# Mutating a minibinder against a DUF3052 domain-containing protein

The surface this binder covers on its target, a DUF3052 domain-containing protein, centres on an exposed strand rich in serine and threonine. Around it lie a small patch presenting a histidine and a proline, and several basic side chains. The structures here are predictions and every binding outcome is inferred from them, with nothing measured.

Target sequence: MSATAGQAQGERSLAERLGLKPGQVVQEIGWDEDADDDLRDSIEELTGNELVDEDFEDVVDIVLLWWRDGDGDLFDALSSVLTNLSEGGQIWLLTPKAGRDGHVEPSDIGEDATTAGLSQTSSISAAPDWSGTRLATPKARR

Starting binder, 68 residues: SPLSPYTLAAIEFVRELVRRGVKDKTVYFVVKDPVEANDVLNEEFDQDEIGLDIQTFNSPEFLYEYLQ

Computed backbone of the complex, before any changes:
Amino acid sequence: MSATAGQAQGERSLAERLGLKPGQVVQEIGWDEDADDDLRDSIEELTGNELVDEDFEDVVDIVLLWWRDGDGDLFDALSSVLTNLSEGGQIWLLTPKAGRDGHVEPSDIGEDATTAGLSQTSSISAAPDWSGTRLATPKARR
Amino acid sequence: SPLSPYTLAAIEFVRELVRRGVKDKTVYFVVKDPVEANDVLNEEFDQDEIGLDIQTFNSPEFLYEYLQ
Repeated sequence: MSATAGQAQGERSLAERLGLKPGQVVQEIGWDEDADDDLRDSIEELTGNELVDEDFEDVVDIVLLWWRDGDGDLFDALSSVLTNLSEGGQIWLLTPKAGRDGHVEPSDIGEDATTAGLSQTSSISAAPDWSGTRLATPKARR
Repeated sequence: SPLSPYTLAAIEFVRELVRRGVKDKTVYFVVKDPVEANDVLNEEFDQDEIGLDIQTFNSPEFLYEYLQ
């Protein structure tokens, strides 16, 4: 018999899937009408902070980057968002899932992330129509 | 290009969980290319419909860090 572990493990909020913590400052880049409002609301609820936009000029803990094939050069976008990212901060790259308009091939994500000096550390289903890829700087020291 | 044996094994594992009625759980895979693996898994499964949150990681160390 499937153990009770096969039952509800608790309804992890969408933001909890991303591993976000209370108090984190999250910058949102690339928002458009196709963005998932439930995910955005979940993030604000969990962190206790409203999402800041591209005009925010201080250090952020997380960048939430909505990206579709056709939005331009991903390497340039990743390089740009690193400017305000704290040491040890992370980028959650949100791309349309396979089969959706604007889907980005995994190999293209990997190539541009590597070129920008970022590691692909994990991937999740961030929202019904959106994959999330966590990109982090390597722990380069000294 | 063809799916890696690890991605194929992950698909079969998820199918078995669905067959057994496992729901509302997070399933963690450690794989060399987490983005490719999850892209395929999202194509094979609607995670919300089957009630599984599938997360892929490129190393046990990152999974461990995430679970903290």

In the starting model, binder Thr56 and Asn58 make backbone hydrogen bonds with Ser123 and Thr121 of that target strand. The binder's second helix lies alongside, reaching target Lys97, Ala98, His103 and Pro106. Each mutant is compared with its parent, the best design up to that point. Mutations always refer to the binder.

## K25R/D53T/F57Y

K25R/D53T/F57Y is evaluated for its effect on binding, and the predicted call is unfavorable. On the binder's second strand, Thr53 keeps the packing that Asp53 has against target Arg17 and adds a hydrogen bond, while Tyr57 rests on target Ser122 as Phe57 does. Binder position 25, on the first strand, only grazes the target's N-terminal tail with either side chain. Removing a negative charge beside an arginine may be the cost, but the three mutations cannot be separated.

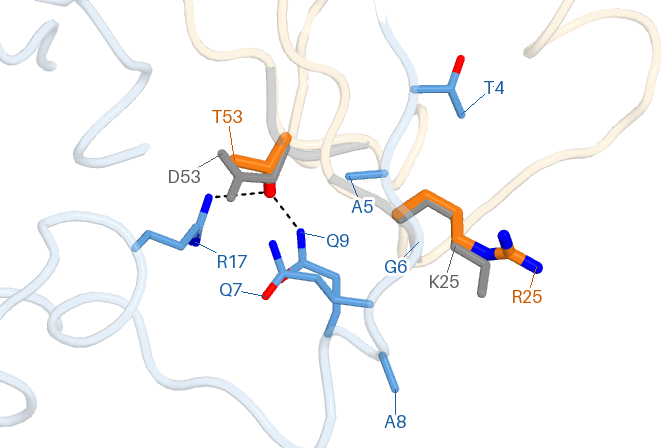
K25R and D53T near target Arg17 and Thr4 to Gln9, with old side chains gray, new ones orange and target residues blue. Dashes in these pictures mark polar contacts in a single prediction; the description keeps to bonds found in a majority of the models.

## E43D/Q55K

With E43D/Q55K, predicted binding comes out weaker than for the parent. Binder position 43, on the second helix, still meets target Ala98. On the second strand, Lys55 stays against target Ile124 but loses the glutamine's hydrogen bond to the target Arg17 backbone. The binder also shifts, and its Asp53 stops packing against that arginine. A lysine may be unwelcome so near another positive charge.

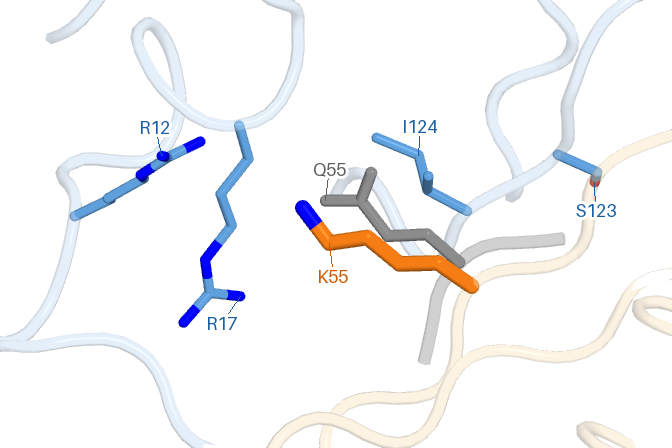
Q55K with target Arg12, Arg17, Ser123 and Ile124.

## N58K

Next is N58K. Predicted outcome: a large gain of affinity. This binder residue sits in the loop after the second strand. Lysine keeps the backbone hydrogen bond and packing with target Thr121, and gives up the asparagine's hydrogen bond to the target Gln120 backbone. The gain belongs to this single mutation, although no new contact explains it. N58K is carried forward.

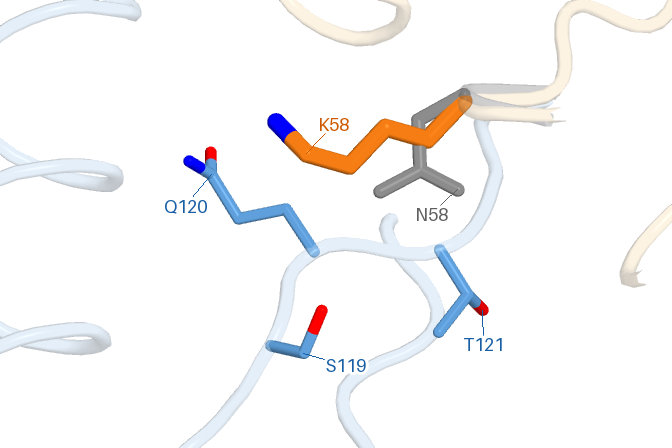
N58K with target Ser119, Gln120 and Thr121.

## E36I/Q55L/F62L

For E36I/Q55L/F62L, the computed call on binding is strongly unfavorable. Binder position 36, on the second helix, still only brushes target Pro106. Leu55 lies against target Ile124, and Leu62, on the third helix, against target Thr121, both as their predecessors do. Binder Asp53 even gains a salt bridge to target Arg17, so the contacts do not account for the drop.

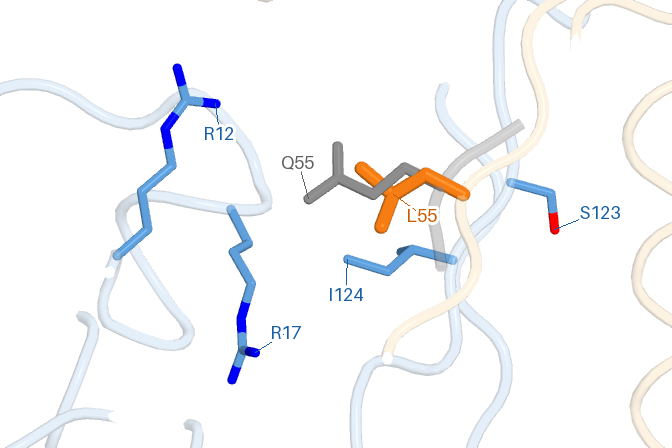
Q55L with target Arg12, Arg17, Ser123 and Ile124.

## F13L/Q55N/F57V

With F13L/Q55N/F57V, modelled binding is weaker than for the parent. On the binder's first helix, Phe13 packs against target Ala3, whereas Leu13 only skims target Ala5. Binder Asn55 and Val57 still reach target Ile124 and Ser122, respectively, but smaller side chains probably cover less surface. Binder Asp24 also ends up near target Glu11, a possible source of repulsion.

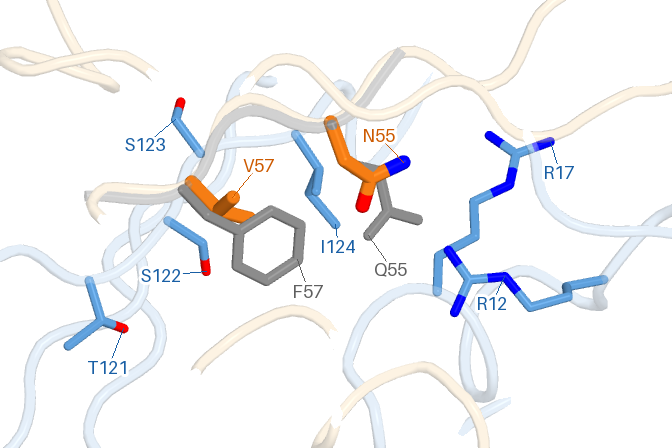
Q55N and F57V with target Arg12, Arg17 and Thr121 to Ile124.

## K25E/Q68K

The mutant here is K25E/Q68K. Predicted outcome: loss of affinity. In the parent, Lys25 lightly touches the target's tail and the terminal Gln68 grazes target Lys21. Neither replacement holds a lasting contact, while binder Asp53 gains a salt bridge to target Arg17. These peripheral changes offer no clear explanation.

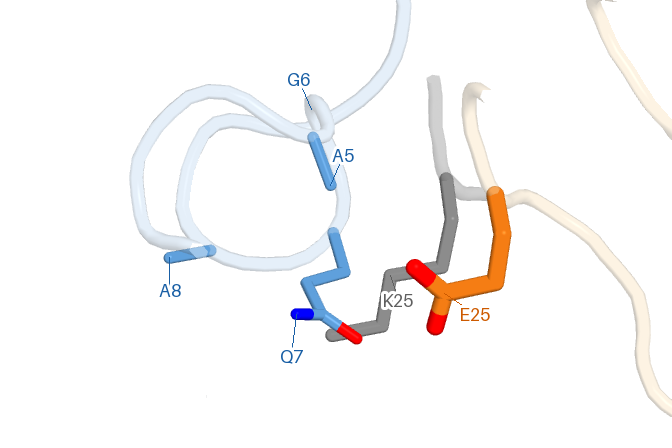
K25E with target Ala5, Gly6, Gln7 and Ala8.

## Q55M/T56V

Q55M/T56V is assessed for binding, and the prediction is favorable. Binder Met55 keeps the contact with target Ile124. Val56 retains the backbone pairing with target Ser123 and loses the threonine's additional hydrogen bond. Elsewhere, binder Asp53 forms a salt bridge to target Arg17, and binder Tyr66 settles against target Arg12 and Arg17.

Valine suits a strand, and flexible methionine can adapt to a shallow nonpolar surface, so either could help seat this edge. Both join N58K in the new parent.

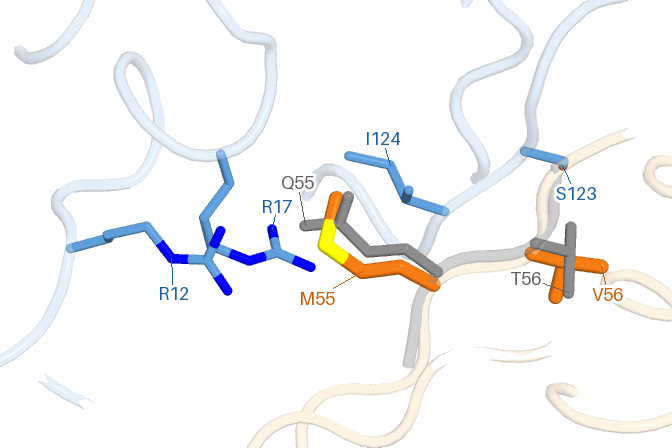
Q55M and T56V with target Arg12, Arg17, Ser123 and Ile124.

## Y28L/D39E

With Y28L/D39E, binding is expected to be weaker than for the parent. On the binder's first strand, Leu28 cannot make the tyrosine's hydrogen bond to target Arg12, and binder Thr26 loses its bond to that arginine too. On the second helix, Glu39 keeps the aspartate's contacts with target His103 and Pro106, but its longer side chain brings negative charge close to target Glu105. Either effect could outweigh a new salt bridge between binder Glu65 and target Arg134.

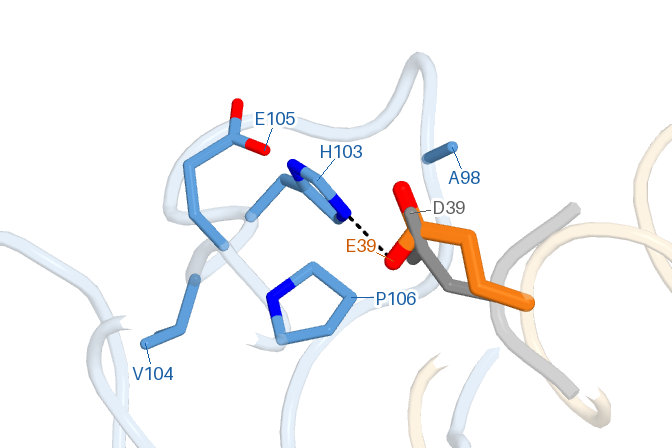
D39E with target Ala98, His103, Glu105 and Pro106.

## T26D/N38T

Now take T26D/N38T. Predicted outcome: loss of affinity. Binder Asp26 turns a hydrogen bond with target Arg12 into a salt bridge. On the second helix, Thr38 still bonds to target Ser123 and packs along the strand, but lacks the asparagine's hydrogen bond to the target Ile124 backbone. Binder Glu43 also leaves target Ala98. A beta-branched residue may sit poorly in this helix, and the salt bridge is not enough to carry the pair.

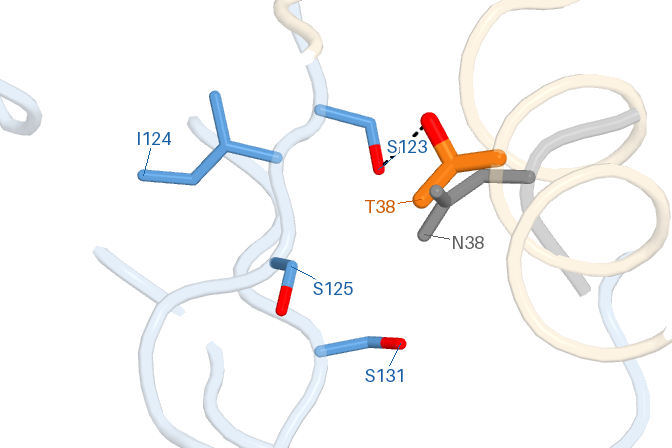
N38T with target Ser123, Ile124, Ser125 and Ser131.

## F57L

F57L is evaluated alone, and the predicted effect on binding is unfavorable. Binder Phe57 lies against target Ser122, while leucine makes only glancing contact there and with target Thr121. Binder Pro34 also comes off that serine, and binder Tyr66 trades target Arg12 for target Leu18, Trp92 and Ser122.

The phenyl ring seems to fill a space that organizes its neighbors. The earlier tyrosine and valine mutants fit a preference for phenylalanine, though both carry other mutations.

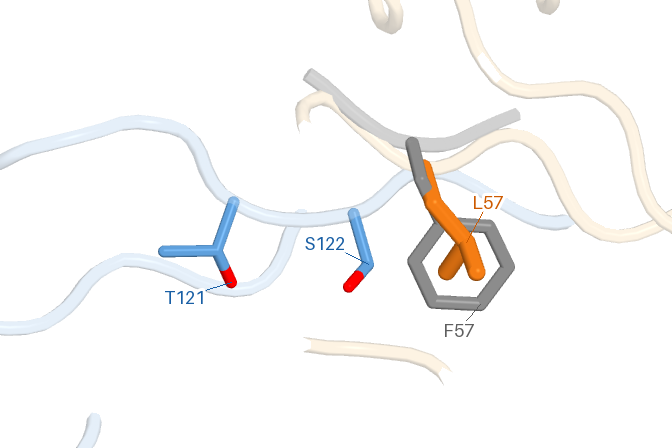
F57L with target Thr121 and Ser122.

## E36R/E43Q/Y66F

With E36R/E43Q/Y66F, computed binding comes out about equal to that of the parent, which is kept. Binder Arg36 stays marginal at target Pro106, and Gln43 still meets target Ala98. On the third helix, Phe66 loses the tyrosine's hydrogen bonds to target Arg12 and the Arg17 backbone, yet packs against both arginines and target Gly19. The hydroxyl may be dispensable, or new packing, including binder Gln47 against target Ser125, may compensate.

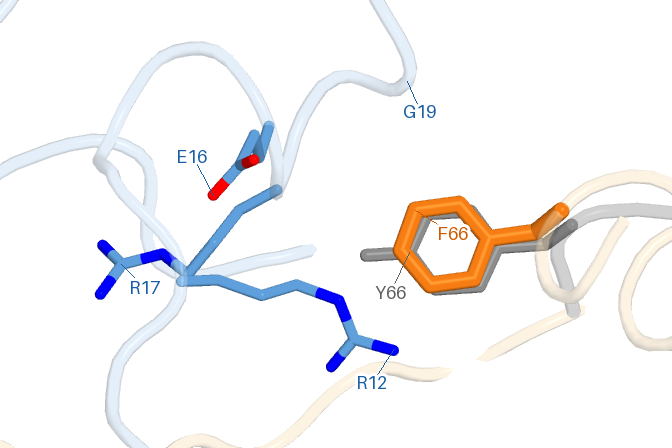
Y66F with target Arg12, Glu16, Arg17 and Gly19.

## D39S/D53I

Consider D39S/D53I. Predicted outcome: a large loss of affinity. Binder Ser39 loses the hydrogen bond to target His103 and scarcely reaches target Pro106. Ile53 still leans on target Arg17 but cannot form the salt bridge, and binder Thr26 loses its bond to target Arg12. Removing two well-placed carboxylates is the likely cause, with the share of each unknown.

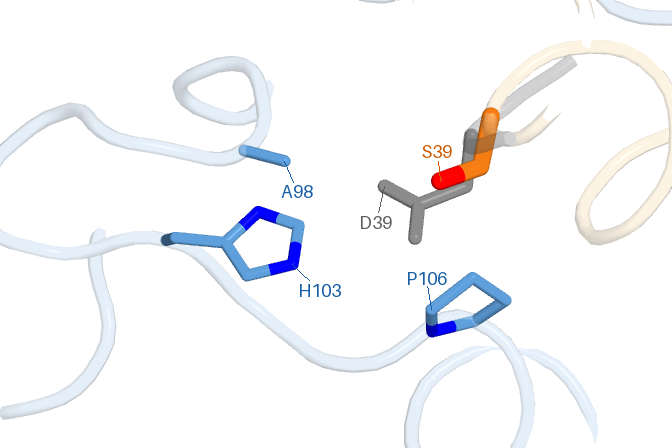
D39S with target Ala98, His103 and Pro106.

## N38K/N42D/F62D

For N38K/N42D/F62D, the modelled call on binding is favorable. Binder Lys38 gives up the asparagine's hydrogen bonds but extends its packing along target Ser123 and Ile124 to Ser125. One helical turn away, Asp42 keeps the contact with target Lys97 and the hydrogen bond to target Ser131. Asp62 still touches target Thr121, and binder Glu65 gains a salt bridge to target Arg134.

The added acids may complement this basic surface, and Lys38 could steady the binder's helix by pairing with Asp42. No mutation is isolated, and all three are carried forward.

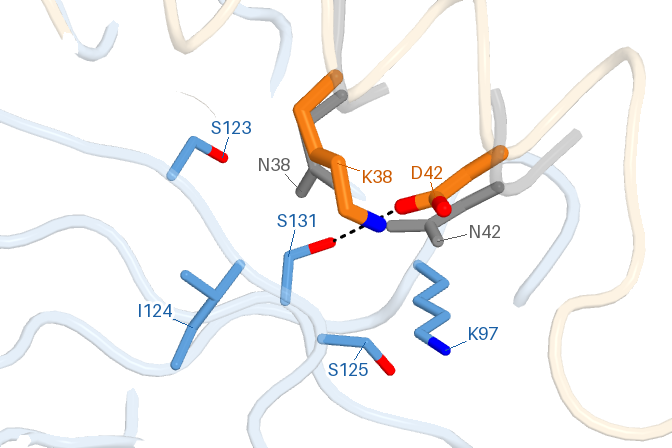
N38K and N42D with target Lys97, Ser123 to Ser125, and Ser131.

## A9V/V56F

With A9V/V56F, predicted binding is about the same as for the parent, so neither mutation is kept. Binder position 9, on the first helix, has no persistent target contact either way. Phe56 makes the same backbone hydrogen bond to target Ser123 as valine, suggesting that this position works mainly through its main chain.

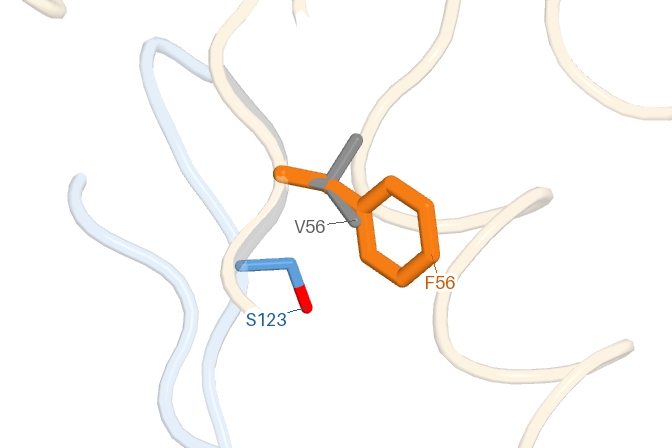
V56F with target Ser123.

## D39V

Next is D39V. Predicted outcome: loss of affinity. Valine preserves the packing against target Pro106 but cannot hydrogen bond to target His103. Binder Asp42 and Glu65 also lose their links to target Ser131 and Arg134. Together with the glutamate and serine mutants, this suggests that the site suits a short acid, able to reach the histidine without crowding target Glu105.

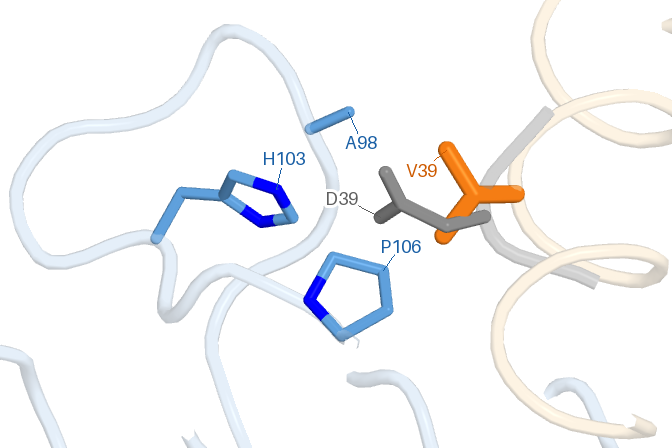
D39V with target Ala98, His103 and Pro106.

## K58Q

K58Q is evaluated for its effect on binding, and the predicted call is strongly unfavorable. The parent's Lys58 packs and pairs its backbone with target Thr121, but the mutant cannot be placed reliably on the target, so its contacts are unknown. Lysine does far better than both asparagine and glutamine here. Its charge or length may matter, although no charged partner is evident.

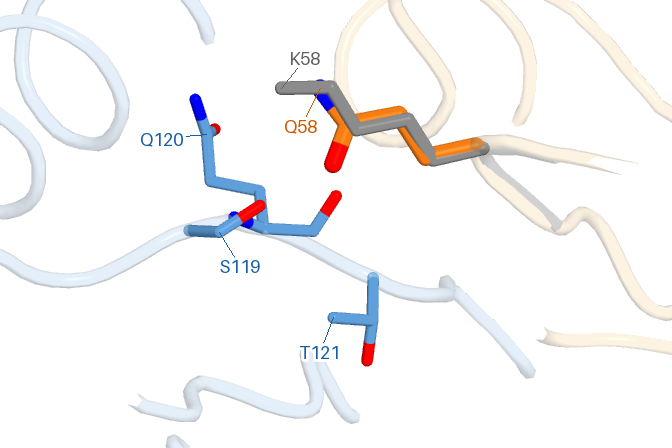
K58Q laid onto the parent's pose, with target Ser119, Gln120 and Thr121.

## The resulting design

The best design carries N38K/N42D/Q55M/T56V/N58K/F62D. It is predicted to bind far better than the start, and its interface is modelled with confidence.

Final sequence: SPLSPYTLAAIEFVRELVRRGVKDKTVYFVVKDPVEAKDVLDEEFDQDEIGLDIMVFKSPEDLYEYLQ

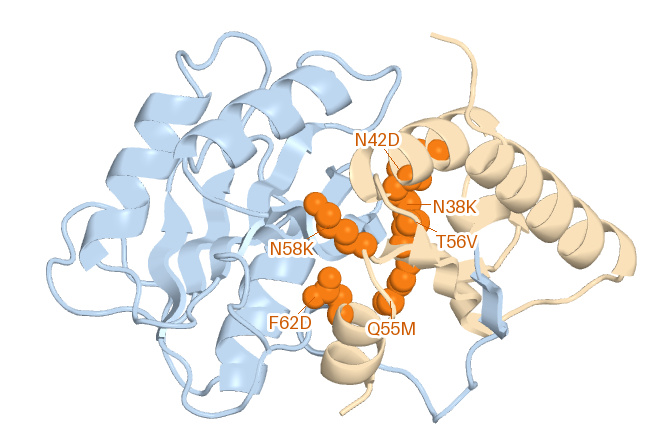
The whole final complex, with the target pale blue, the binder pale orange and side chains that differ from the start as orange spheres.

## What this target wants from a binder

The predictions favor backbone pairing from binder positions 56 and 58 to target Ser123 and Thr121. Single mutations support three binder side chains most directly: Lys58 at the end of that pairing, Phe57 over target Ser122, and Asp39 at target His103 and Pro106.

Combined mutations give less direct support for binder Met55 against target Ile124, Asp53 beside target Arg12 and Arg17, and the set of Lys38, Asp42 and Asp62. In the final model, binder Thr26 and Tyr66 also engage those arginines, and binder Glu65 pairs with target Arg134 and Lys139. Binder Pro34 and Val35 supply nonpolar packing, though neither is varied. Position 56 appears to accept valine or phenylalanine, and position 66 tyrosine or phenylalanine.

The predictions argue against replacing binder Lys58 with a neutral amide, shrinking Phe57 or changing Asp39. More tentatively, they disfavor removing the acid at position 53 or putting lysine, leucine or asparagine at position 55.